The target is thioredoxin from Actinomycetes.

Target sequence: MLFFSSAFCDPCATARHTIDQVSTLVPNVDYAELDVARYSDEAERAGILSTPTIVIVAADGHEVFRAHGAPTVNQMLVALAKAV

Starting binder sequence: QSRAERLFKELARMLRSLGASDKALKRVYKAFEHLVENEDKEGILEFVKGLFENQGKKNGKSKKKVEKYAAMFEKLLLN

In silico complex, binder last:
């Protein structure tokens, strides 16, 4: 799971909290937070237009989920079912 | 046994038939339990359909077999 964030981003705090909850429910998922100012090349290649943006990729690198904003716990669980 | 445990027993059997490992089953149990405890029937079905699709794709199972298991599980959930 890739979490694209920025420094002055109130909804990023909501997304981070939800990600923390999801990580307790689905173990052994690789989670990474990418500050778009520090990782601008990565954000551009992924087509990140706003923060927060959450991208879930399967083990084969295939993208199964993308959300702009802070998705719910249930939305992320459904997406992770397609990647485990 | 809780309802989540009873339903997961059946889900696990279907997932193993699609080729899922015991390790994969252990990874998803807490998420499944969470959805059942919240009584989110739509969330449960979407989660389970995603599991069947992913495991069927990984293990070379037909789309028809995946759809069959999804229909069977929906029937179990309604009971």
């Amino acid at each position: 799971m890739l979490f694209f964030s920025s420094a002055f981003c109130d909804p990023c705090a909501t997304a981070r909290h939800t990600i923390d909850q999801v990580s307790t429910l689905v173990p052994n998922v690789d989670y990474a937070e990418l500050d778009v100012a520090r990782y601008s090349d990565e954000a551009e290649r992924a087509g990140i237009l706003s923060t927060p943006t959450i991208v879930i990729v399967a083990a084969d690198g295939h993208e199964v989920f993308r959300a702009h904003g802070a998705p719910t716990v249930n939305q992320m669980l459904v997406a992770l079912a397609k990647a485990v | 046994q809780s309802r989540a445990e009873r339903l997961f027993k059946e889900l696990a059997r279907m997932l193993r038939s699609l080729g899922a490992s015991d390790k994969a089953l252990k990874r998803v149990y807490k998420a499944f339990e969470h959805l059942v405890e919240n009584e989110d029937k739509e969330g449960i079905l979407e989660f389970v359909k995603g599991l069947f699709e992913n495991q069927g794709k990984k293990n070379g199972k037909s789309k028809k077999k995946v759809e069959k298991y999804a229909a069977m599980f929906e029937k179990l959930l309604l009971n």

All structures and binding outcomes here are computer predictions, not measurements.

The first mutant carried H34I, in the binder's second helix, where the histidine had rested against the target's L25. It was predicted to lose much of the starting design's affinity. No reliable model of the complex emerged, so the reason is uncertain, but a β-branched isoleucine may be a poor stand-in for a flat, polar ring.

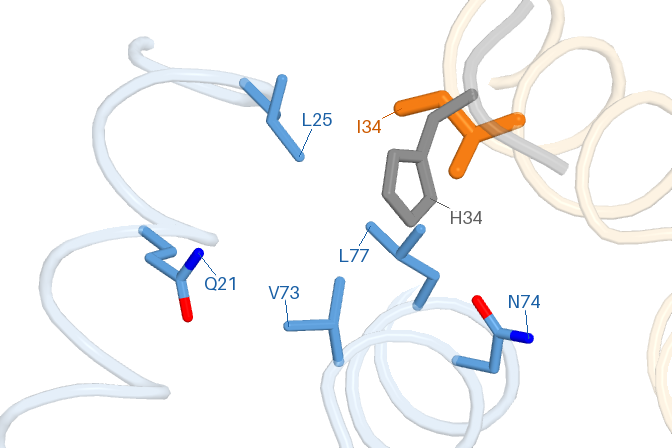
H34I beside the target's L25, V73, N74 and L77, with the old side chain in gray, the new one in orange and target residues in blue. In every panel, a dashed line is a polar contact in that particular model; the text follows the consensus of the predictions, so the two can differ.

Next came L35W, at a leucine that lay against the target's N74 and L77. Introduced into the binder, it gave a lower predicted affinity. The tryptophan kept those neighbors and reached the target's V78, but the binder's F47 lost touch with V78, and its R27 and N54 lost hydrogen bonds to the backbone of the target's P27 and V84. The large ring probably nudged the interface out of place.

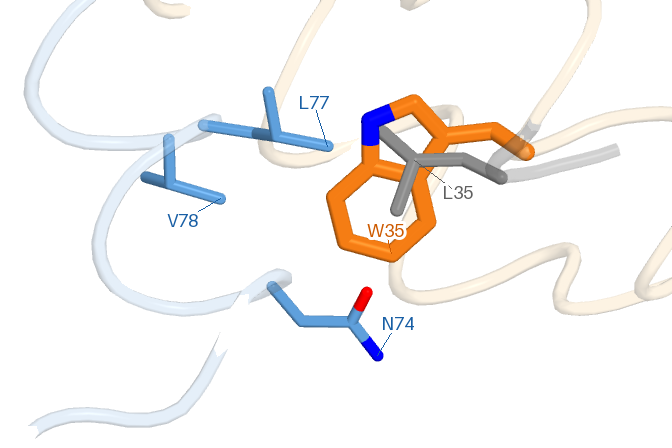
L35W with the target's N74, L77 and V78.

R27H replaced a second-helix arginine that hydrogen-bonded to the backbone of the target's P27 and N28 and leaned on N28 and V84. The modelling suggested that this replacement would leave binding about the same. The histidine still touched N28 and hydrogen-bonded to it. The binder's H34 gained contact with the target's V73 and L77, while its A31 lost a backbone hydrogen bond to the target's L25, so gains and losses may have balanced.

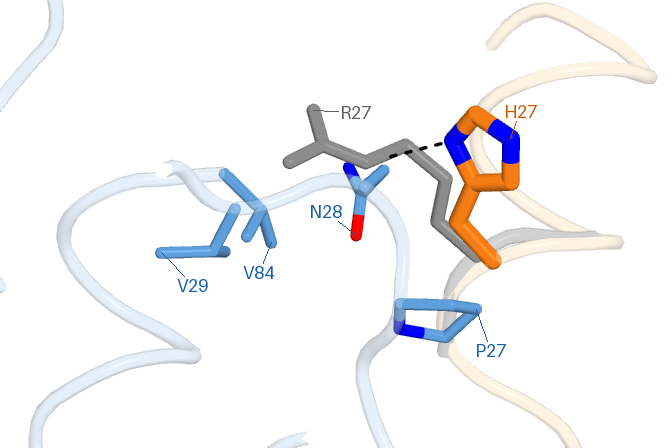
R27H with the target's P27, N28, V29 and V84.

A31L and G50W were made together. The binder's A31, in the second helix, touched the target's L77 and shared a backbone hydrogen bond with L25, while its G50, in the third helix, only grazed the target's A81 and K82. With this pair, the binder was predicted to hold the target far less firmly. The model could not place it with any certainty. Either larger side chain could have crowded the interface.

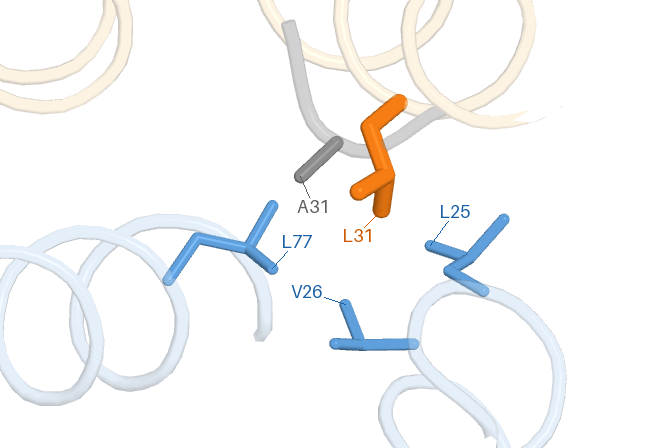
A31L with the target's L25, V26 and L77.

Another mutant combined R27K with F47Q. The arginine had bonded to the target's P27 and N28, and the phenylalanine, in the third helix, had covered the target's L77, V78 and A81. Much weaker binding than the starting design's was expected, and no dependable complex was found. Putting a polar amide on that hydrophobic patch was a plausible cause, although the lysine's share could not be separated out.

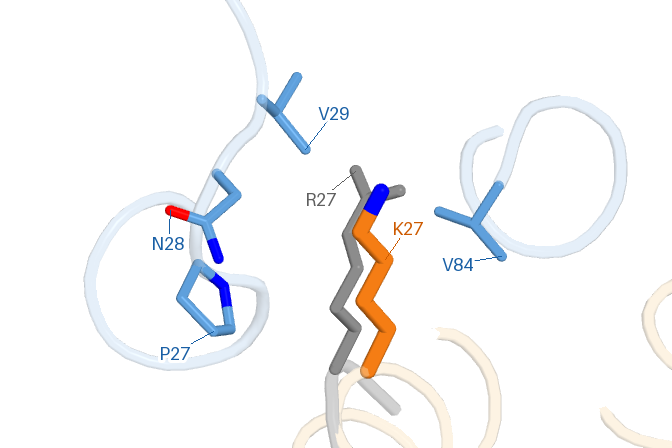
R27K with the target's P27, N28, V29 and V84, shown with the mutant laid onto the earlier design's pose.

L35A shortened the leucine that met the target's N74 and L77. This mutant bound far worse in the prediction, which gave no trustworthy arrangement of the two proteins. A lone methyl group probably could not fill the space the leucine had occupied.

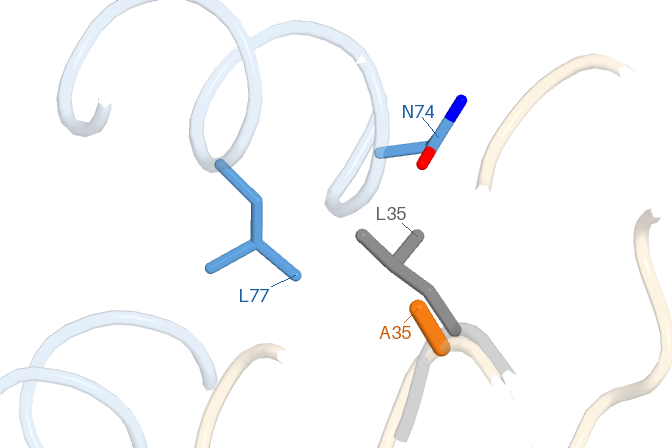
L35A with the target's N74 and L77.

A31V changed only the alanine beside the target's L25 and L77. The computed result was a large loss of affinity. The binder's position was left unresolved, but where two backbones come close enough to hydrogen-bond, even valine's extra methyl groups may be too much.

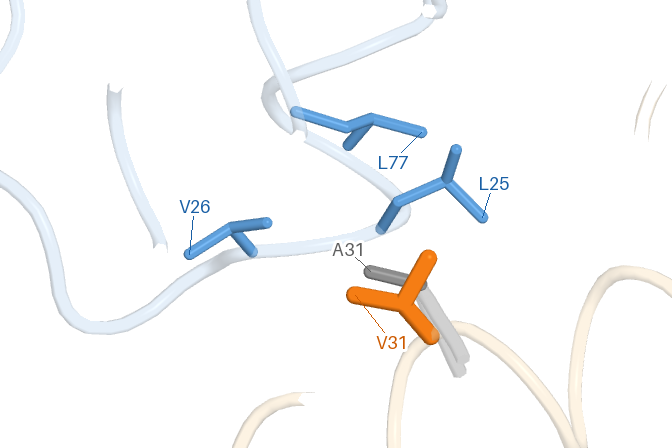
A31V with the target's L25, V26 and L77.

A31Y put an aromatic ring in place of the same alanine, next to the target's L25 and L77. It gave a severely compromised predicted affinity, with no credible bound structure. Like the valine result, this suggested a lack of room.

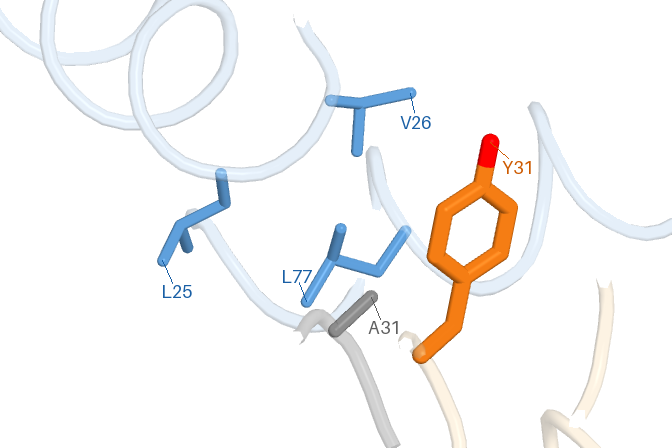
A31Y with the target's L25, V26 and L77.

L35H exchanged the leucine against the target's N74 and L77 for a histidine. If it were made, binding would probably be much weaker, according to the model, which did not settle on a complex. Since alanine and tryptophan had also lost ground, the position appeared to need a medium-sized, nonpolar side chain.

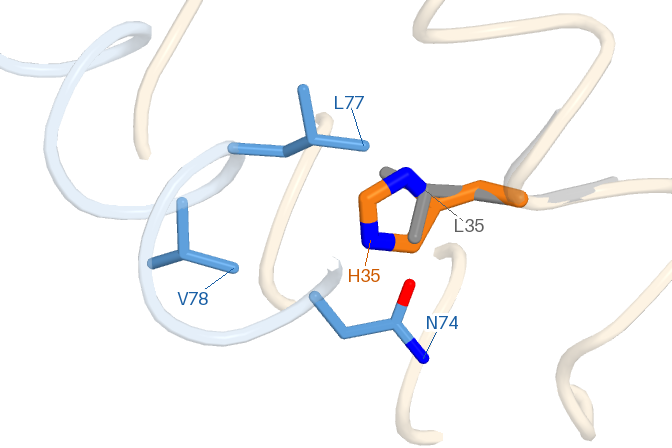
L35H with the target's N74, L77 and V78.

A24L and N54R came as a pair. The binder's A24, in the second helix, had no lasting contact with the target, while its N54, in the third, touched the target's K82 and hydrogen-bonded to the backbone of V84. With both, the binder held the target more firmly in the prediction, and this became the best design so far.

The new leucine met the target's V84, the arginine lay along K82, A83 and V84, and the binder's H34 picked up the target's V73. The longer side chains probably enclosed the end of the target chain more fully, though neither was tested alone.

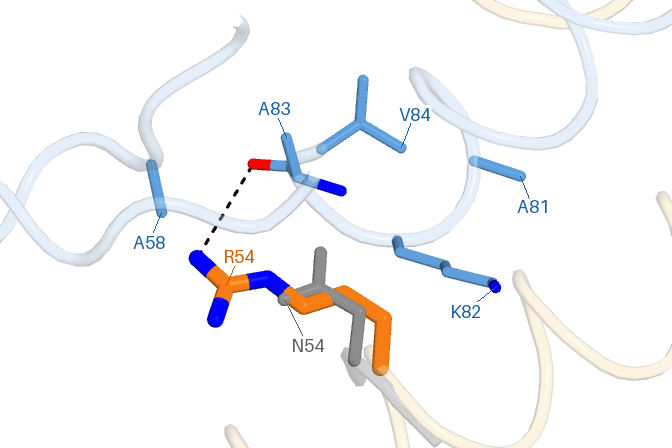
N54R with the target's A58, A81, K82, A83 and V84.

G43S was added to that design, at a third-helix glycine that just brushed the target's V78. The mutant was expected to show stronger binding, and it was carried forward as the best design so far. The serine made only glancing contact with the target's N74 and V78, but the binder's H34 gained a hydrogen bond to N74. The benefit may have been indirect, since serine is less flexible than glycine and could have steadied the helix.

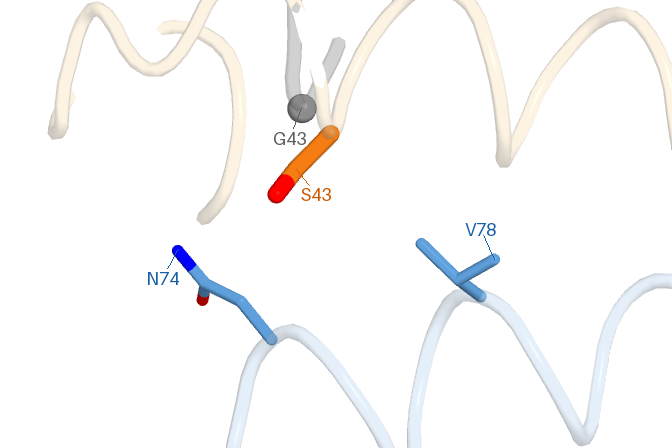
G43S with the target's N74 and V78.

A31W placed the largest side chain at the alanine facing the target's L25 and L77. This mutant was computed to bind far worse than the best design so far, and its docking remained uncertain. The indole ring presumably could not fit where the backbones approached each other.

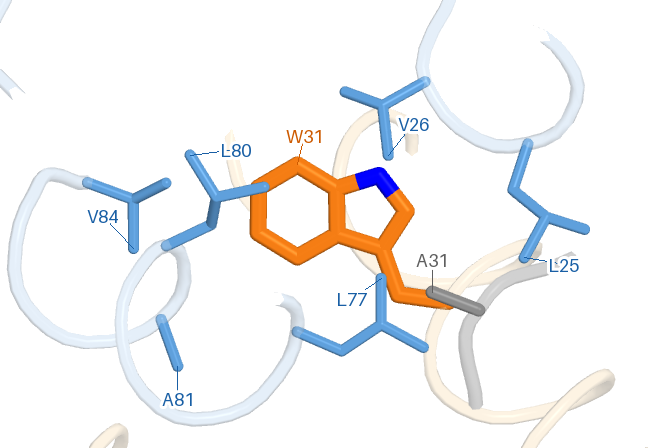
A31W with the target's L25, V26, L77, L80, A81 and V84.

F47Y added a hydroxyl to the ring covering the target's L77, V78 and A81. The predicted affinity fell steeply. The tyrosine touched the same residues, but the binder's H34 lost its hydrogen bond to the target's N74 and its contact with L77, and the binder's K58 lost its bond to the backbone of the target's V84. The hydroxyl may have been hard to accommodate in this nonpolar spot, shifting the binder.

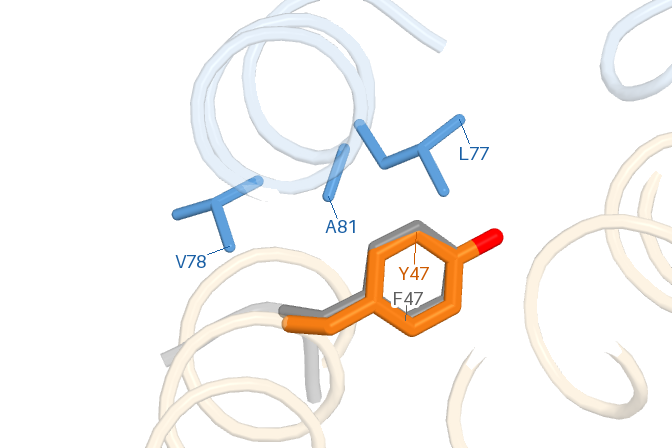
F47Y with the target's L77, V78 and A81.

R54F replaced the recently added arginine, which in the best design so far lay against the target's K82 and A83. It gave a reduced affinity in the model. The phenylalanine touched K82, A83 and V84, but the binder's Q55 and K58 both lost hydrogen bonds to the backbone of V84. That residue ends the target sequence, and its exposed oxygens probably suited a flexible hydrogen-bond donor nearby better than a rigid, nonpolar ring.

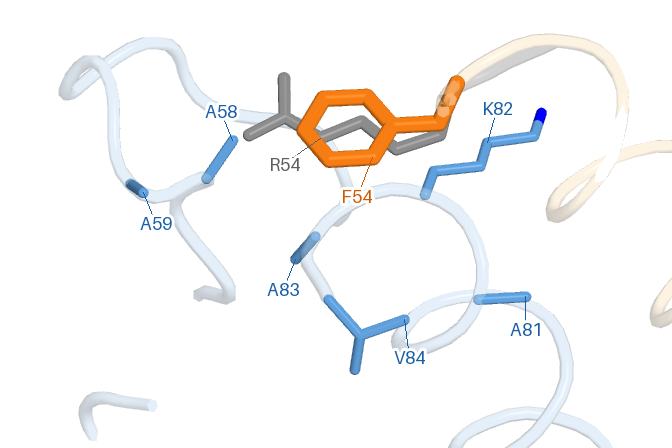
R54F with the target's A58, A59, A81, K82, A83 and V84.

R27N shortened the arginine that hydrogen-bonded to the backbone of the target's P27 and N28. The prediction was that binding would be greatly improved, and this mutant became the best design so far.

The asparagine sat against the target's N28 and bonded to its backbone. The binder's A31 gained contact with the target's L25, and its R54 bonded to the backbone of the target's A83, although H34 lost touch with L77 and K58 lost its bond to V84. A compact amide may have let the helix settle closer to this loop. Shortness alone was probably not the explanation, since histidine had made little difference in the starting design.

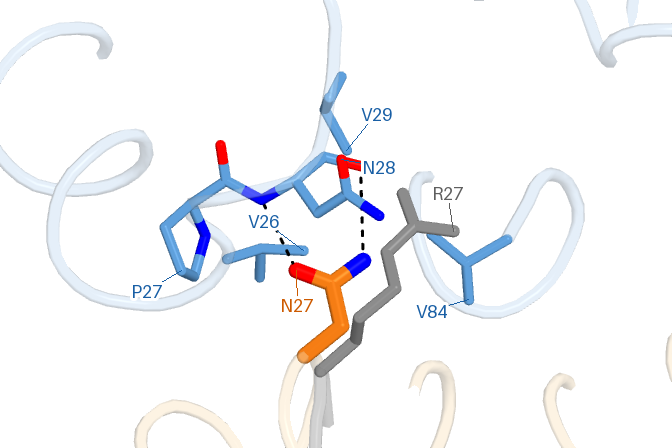
R27N with the target's V26, P27, N28, V29 and V84.

A31V was then paired with K58A. The binder's A31 now touched both L25 and L77 of the target and kept its backbone bond to L25, while its K58, in the third helix, only skimmed the target's V84. With these replacements, the binder was modelled as holding the target far less firmly, and no convincing complex formed. The valine was the likelier cause, having been damaging by itself earlier, but K58A was never tried alone.

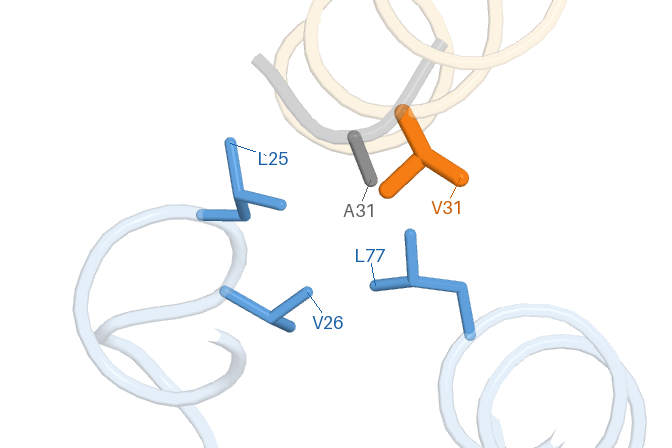
A31V with the target's L25, V26 and L77.

F47M swapped the ring over the target's L77, V78 and A81 for a flexible nonpolar chain. Much weaker binding than that of the best design so far was predicted. The methionine lost L77 and hardly reached V78 and A81. The binder's A31 lost its side-on contact with the target's L25, and its N27 and R54 lost their bonds to the backbone of the target's N28 and A83. A different bond from N27 to N28 and renewed contact between H34 and L77 did not compensate. The patch seemed to need the ring's breadth as well as its hydrophobicity.

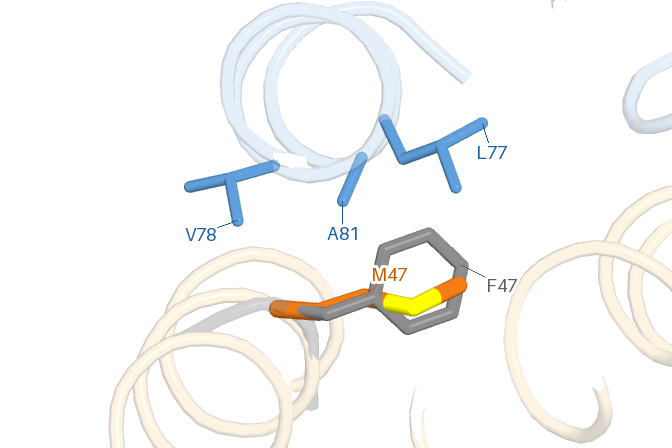
F47M with the target's L77, V78 and A81.

The best design overall carried A24L, R27N, G43S and N54R. It had a confidently modelled interface and was predicted to bind far better than the starting design.

Final binder sequence: QSRAERLFKELARMLRSLGASDKLLKNVYKAFEHLVENEDKESILEFVKGLFERQGKKNGKSKKKVEKYAAMFEKLLLN

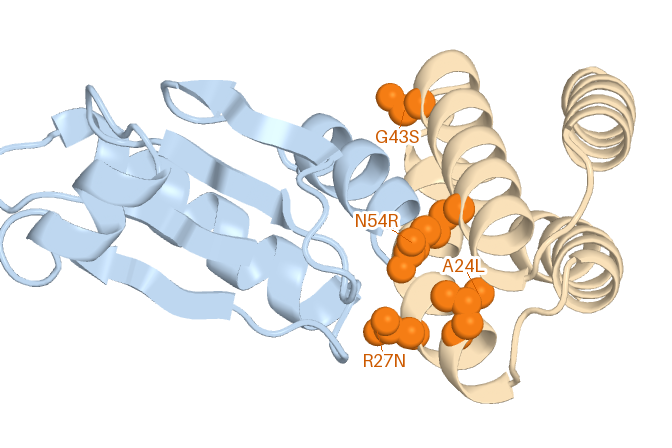
The whole final complex, with the target in pale blue, the binder in pale orange and the side chains that differ from the start as orange spheres.

For this target, the predictions favored a closely fitted hydrophobic center over its L25, L77, V78 and A81. The binder needed a small alanine at 31, leucine at 35 and phenylalanine at 47, and histidine at 34 fared far better than isoleucine. In the final model, the binder's K30, E46 and L51 extended this surface, and its D40 hydrogen-bonded to the target's N74.

The predicted gains came around that center. They favored a short amide at 27 to meet the backbone of the target's N28, serine over glycine at 43, and leucine at 24 together with arginine at 54 around the target's last residues, where the binder's R54 and Q55 supplied backbone hydrogen bonds. They argued against extra bulk at 31, a much smaller, larger or more polar residue at 35, a hydroxyl or the loss of the ring at 47, and phenylalanine at 54.